Changing a nanobody against GFA

The target is glutathione-dependent formaldehyde-activating enzyme (GFA) from Alphaproteobacteria: MKSPMTGGCLCGAVRYEASGQPAMQGVCHCRNCQKQAGTAFSMIVGVPEAAVTVSGTPATYIDHGESGNEVRREFCATCGSPLFSKVAAMPGMVFIKAGTLDDTSGFAPAFQVWAKSRQDWIDLGAVPAFDTNPG

The starting nanobody, numbered sequentially along its chain, is: QVQLVESGGALVQPGGSLRLSCAASGFTVRSYFMRWYRQAPGKEREWVAGIFANTDVTSYEDSVKGRFTISRDDARNTVYLQMNSLKPEDTAVYYCAKLDMITVEDYENYWGQGTQVTVSS

All structures and binding effects here are computed estimates, untested by experiment.

Q: The first candidate is Y32->F/V57->I/V104->I. Binder Y32 in CDR1 touches target G135, V57 in CDR2 meets target A23 and P48, and V104 in CDR3 sits among target M24, C28, I44 and F111. Is this a better or a worse binder?

A: A far better binder, by prediction, and it becomes the parent sequence. F32 and I57 keep the same partners, while I104 also reaches target strand residues G26 and V27. Binder F33, R35 and F52 gain contacts with target M93, P91 and P48 respectively, and I102 loses target S67. Fuller nonpolar packing may explain the gain, but no single change can be credited.

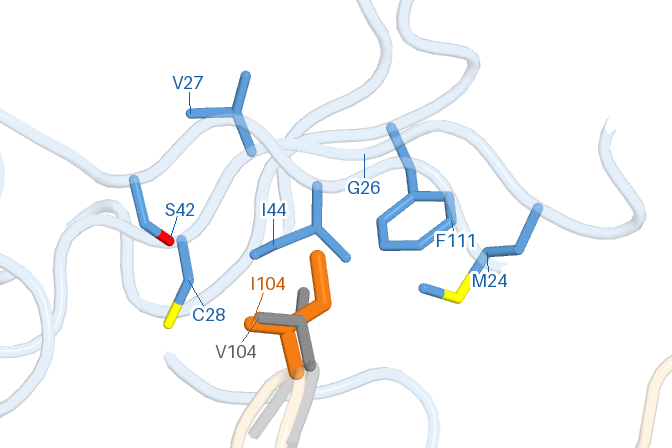
V104->I among target M24, G26, V27, C28, I44 and F111, with the old side chain gray, the new one orange and target residues blue. Here and below, any dashes link polar atoms that lie close in one sampled model; only those that persist from model to model count as bonds in the text.

Q: Binder T103 in CDR3 rests against target C30 and W114. Does T103->D strengthen, weaken or preserve binding?

A: Strengthens it, by this estimate, and the change joins the parent sequence. D103 has the same neighbors, and binder M101 loses a contact with target V113, so the contacts do not explain the improvement.

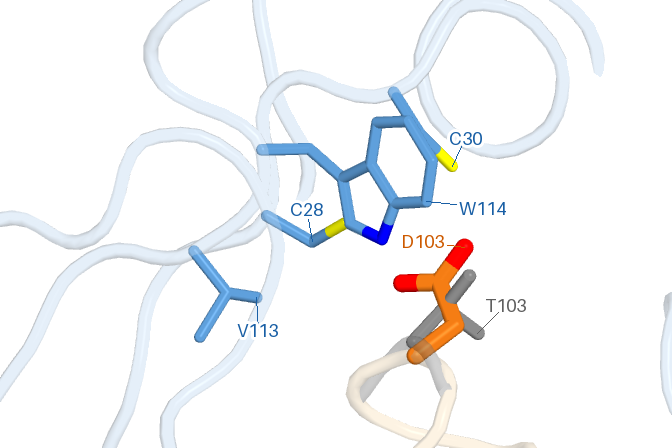
T103->D beside target C30 and W114.

Q: Binder L99 in CDR3 leans on M90 in a target loop. What is the effect of L99->F on binding?

A: Strongly negative in the prediction, so L99 stays. The candidate cannot be placed reliably on the target. A rigid aromatic ring may be too bulky for the space leucine occupies.

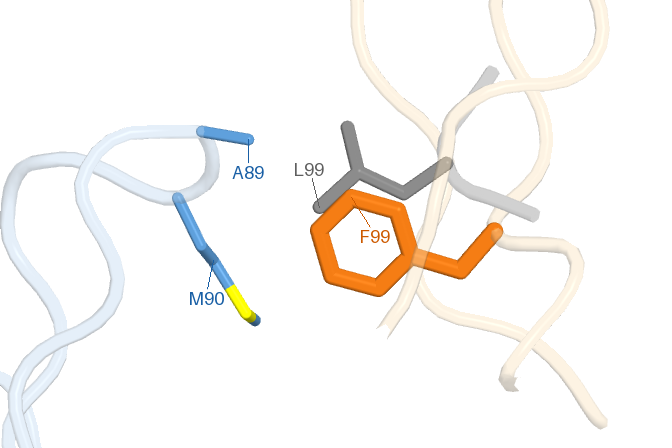
L99->F beside target A89 and M90.

Q: Binder E105 in CDR3 forms salt bridges with target R73 and K97, hydrogen-bonds to S85, and lies against S85 and F95. What does E105->F do to the strength of the complex?

A: It is predicted to weaken it greatly, and E105 is kept. No dependable bound arrangement emerges. Phenylalanine offers neither charge nor a hydrogen-bonding side chain, which probably leaves the target's basic residues without a partner.

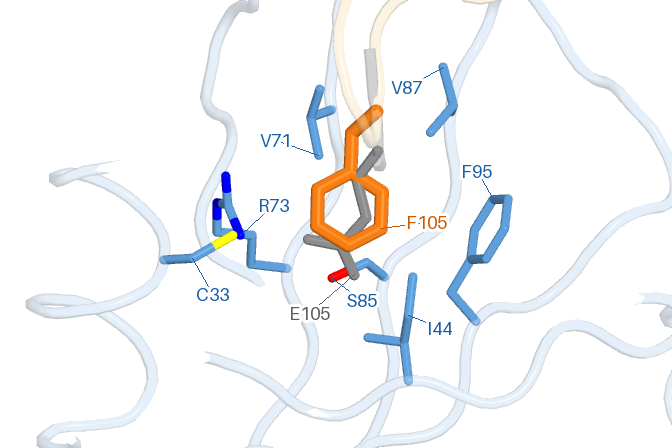
E105->F near target R73, S85 and F95.

Q: Binder M101 in CDR3 contacts target F111 and P134, and its backbone hydrogen-bonds to that of target G135. What is the binding consequence of M101->T?

A: Sharply reduced predicted binding, and the parent sequence stands. The new contacts are uncertain. Short, branched threonine plausibly lacks methionine's reach and may strain the local backbone.

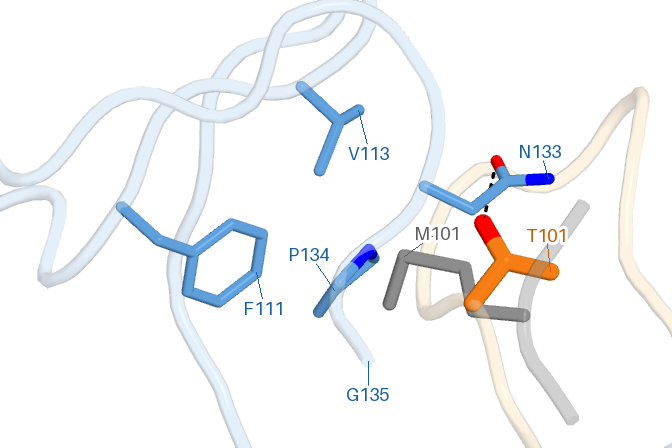
M101->T near target F111, P134 and G135.

Q: Binder D106 in CDR3 touches target G65 and hydrogen-bonds to the backbone of E66 and S67, as well as the S67 side chain. Does D106->Y make a better or a worse binder?

A: A much worse one, as modeled, so D106 remains. The model finds no convincing complex. A small carboxylate suits the hydrogen-bond donors of this target loop, and tyrosine probably cannot match that geometry.

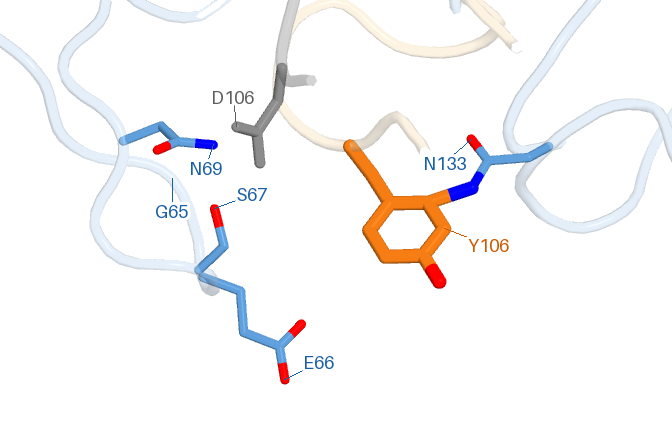
D106->Y beside target G65, E66 and S67.

Q: Binder F52 in CDR2 lies against target A23, P48 and M93. Is binding strengthened, weakened or preserved by F52->W?

A: Greatly weakened, by this estimate, and the change is dropped. W52 keeps target A23 and M93 but trades P48 for M24 and M90, while binder I104 loses target M24. The larger ring may disturb neighboring packing even as it makes new contacts.

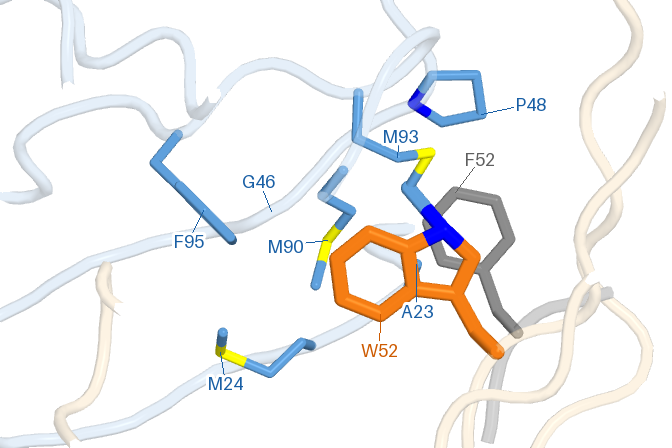
F52->W among target A23, M24, P48, M90 and M93.

Q: Binder D106 hydrogen-bonds to the target loop at E66 and S67. What effect does D106->L have on binding?

A: A very negative predicted effect, leaving the parent sequence unchanged. This candidate's placement is also unreliable. Leucine is much nearer aspartate's size than tyrosine is, so lost polar bonding fits both results better than bulk alone.

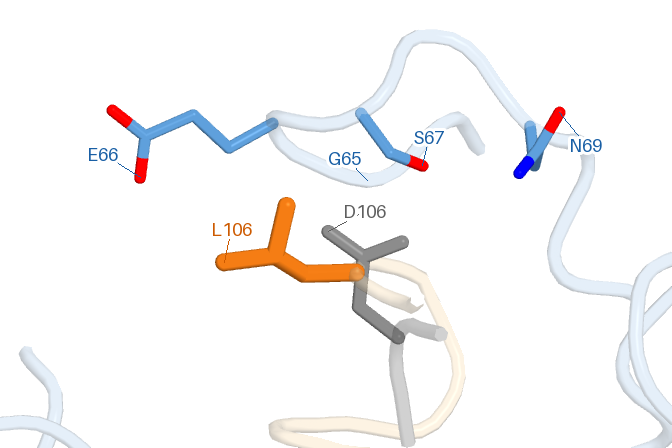
D106->L, laid onto the parent sequence's pose, beside target G65, E66, S67 and N69.

Q: Binder E105 pairs with target R73 and K97, next to S85 and F95. How does E105->M affect the strength of the complex?

A: It weakens the modeled complex severely, and glutamate stays. No trustworthy structure shows where methionine goes. It is flexible and similar in length to glutamate, which suggests that the carboxylate is what matters.

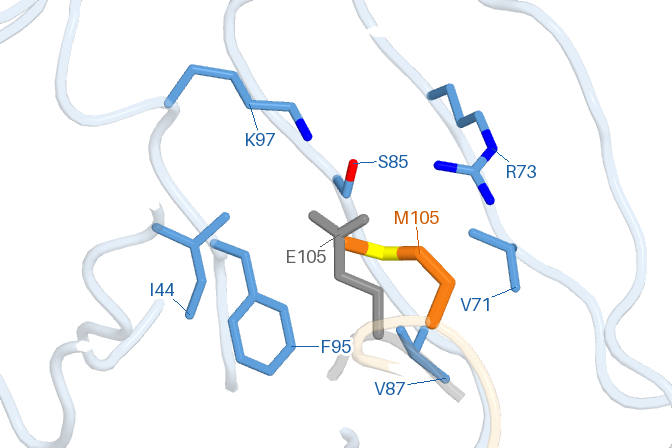
E105->M near target R73, S85, F95 and K97.

Q: Binder A53 in CDR2 only grazes target A23, L99 touches target M90, and E105 bridges target R73 and K97. What follows for binding from A53->T/L99->D/E105->F?

A: Greatly reduced binding is predicted, and none of these changes is kept. T53 and D99 make no consistent target contact, while F105 nestles among target C33, I44, V71, S85, V87 and F95 without the salt bridges. Binder R35 shifts its hydrogen bond from the target backbone at P91 to A89, and I104 gains target V113. Binder Y37 and M101 lose their hydrogen bonds to target A89 and G135. New packing apparently cannot repay the lost polar bonds, though each change's share is unclear.

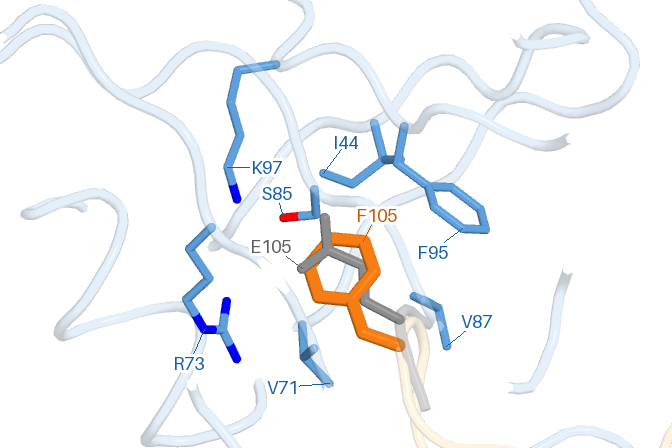
E105->F among target I44, V71, R73, S85, V87, F95 and K97.

Q: Binder Y107 in CDR3 rests on target M90 and F95, and its backbone hydrogen-bonds to target N69. Is the binder better or worse with Y107->E?

A: Far worse, by prediction, so Y107 is retained. The binding geometry is unresolved, but a charged side chain is probably a poor substitute for a ring on this nonpolar patch.

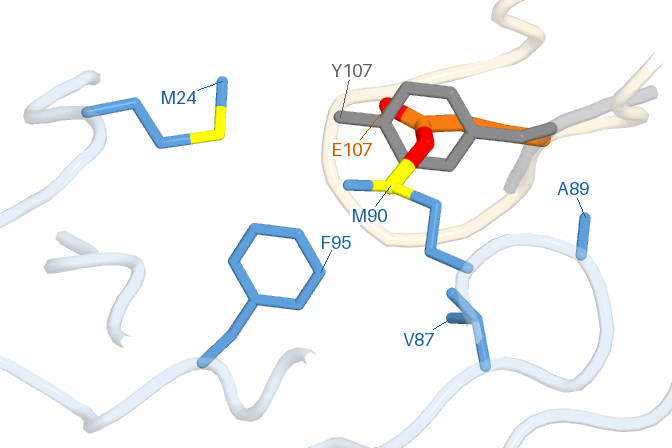
Y107->E beside target M90 and F95.

Q: In CDR3, binder M101 meets target F111, P134 and G135, I104 sits among target M24, G26, V27, C28, I44 and F111, and E108 touches target S67. Does M101->F/I104->A/E108->Y strengthen, weaken or preserve binding?

A: Weakens it greatly, by this estimate, and the parent sequence holds. The new contacts cannot be read with confidence. Alanine could leave a cavity where isoleucine sits, but either added ring might also interfere.

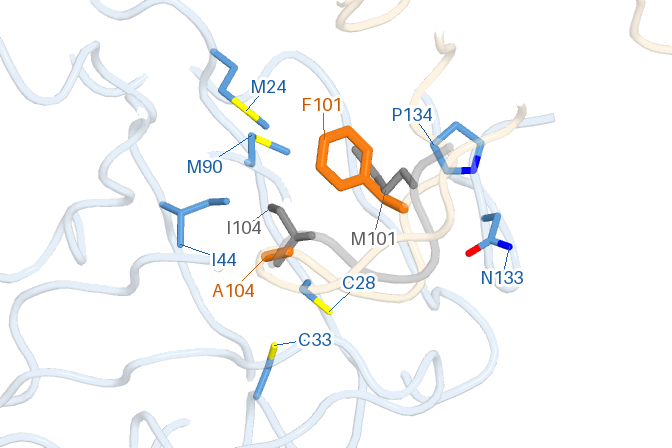
I104->A and M101->F near target M24, C28, I44 and P134.

Q: Binder Y107 covers target M90 and F95, with a backbone hydrogen bond to target N69. What is the effect of Y107->T?

A: Strongly negative for computed binding, and tyrosine stays. Again the complex is poorly defined. Since neutral threonine fares badly like glutamate, the likely shared cause is loss of the ring's broad packing surface.

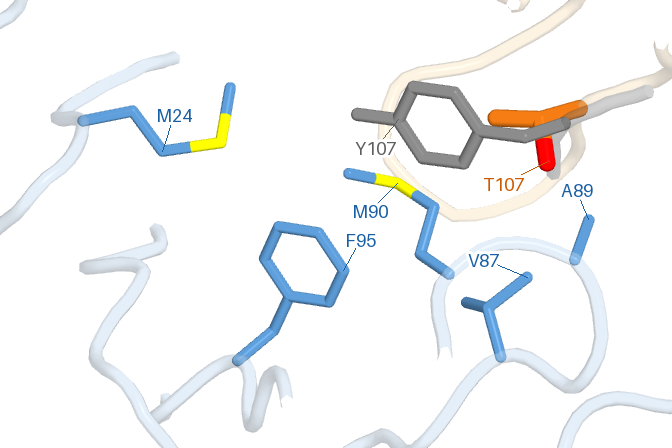
Y107->T near target V87, M90 and F95.

Q: Binder N109 in CDR3 hydrogen-bonds to the backbone of target A89. What does N109->L do to the strength of the complex?

A: Strengthens it, in the prediction, and the candidate becomes the parent sequence. L109 gives up the hydrogen bond and settles against target A89. Nonpolar contact may be worth more here than a bond for which water competes.

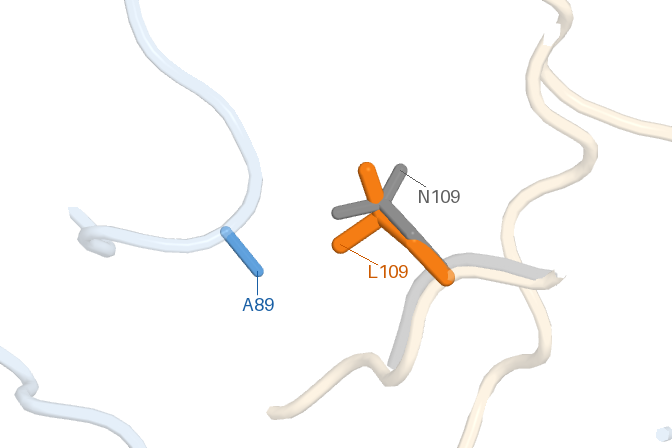
N109->L beside target A89.

Q: Binder D100 in CDR3 touches target G135. How would you summarize the binding consequence of D100->T?

A: Essentially unaltered predicted binding, so the parent sequence keeps D100. T100 touches the same residue, suggesting that this contact does not depend on charge.

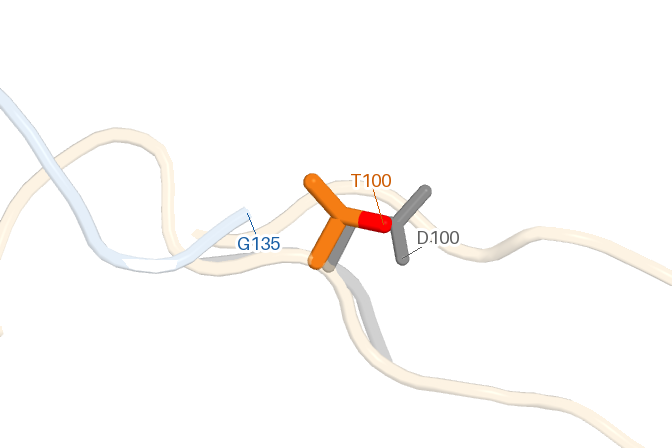
D100->T beside target G135.

The best design carries Y32->F/V57->I/T103->D/V104->I/N109->L and is predicted to bind far better than the start, with a confidently modeled interface: QVQLVESGGALVQPGGSLRLSCAASGFTVRSFFMRWYRQAPGKEREWVAGIFANTDITSYEDSVKGRFTISRDDARNTVYLQMNSLKPEDTAVYYCAKLDMIDIEDYELYWGQGTQVTVSS

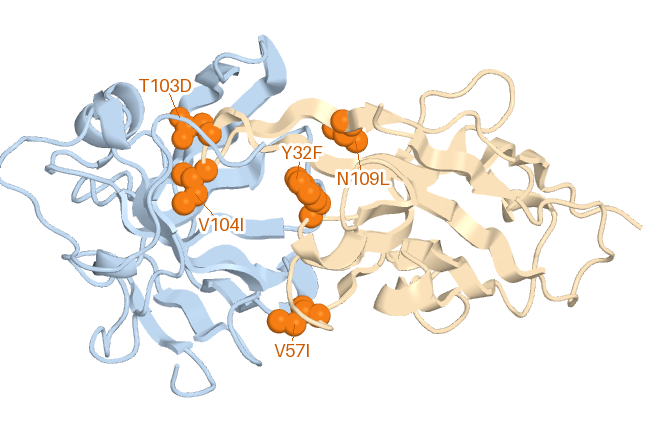
The final complex, with the target pale blue, the binder pale orange and side chains that differ from the start as orange spheres.

Against GFA, the predictions favor a CDR3 that combines polar anchors with fitted nonpolar packing. The anchors are binder E105, facing target R73 and K97, and D106, facing the target loop at E66 and S67. For packing, they favor flexible methionine at binder position 101, an aromatic ring at 107, and leucines at 99 and 109 against target M90 and A89. Aspartate is preferred to threonine at 103, while 100 accepts either. Binder F32, I57 and I104 are supported only as a group.

Outside CDR3, binder F33, R35, Y37, W47 and F52 hold the target stretch from A89 to M93, though only F52 is varied here. The predictions argue against larger side chains at binder positions 52 and 99, smaller polar ones at 101 and 107, and replacing the carboxylates at 105 and 106 with hydrophobic or aromatic groups.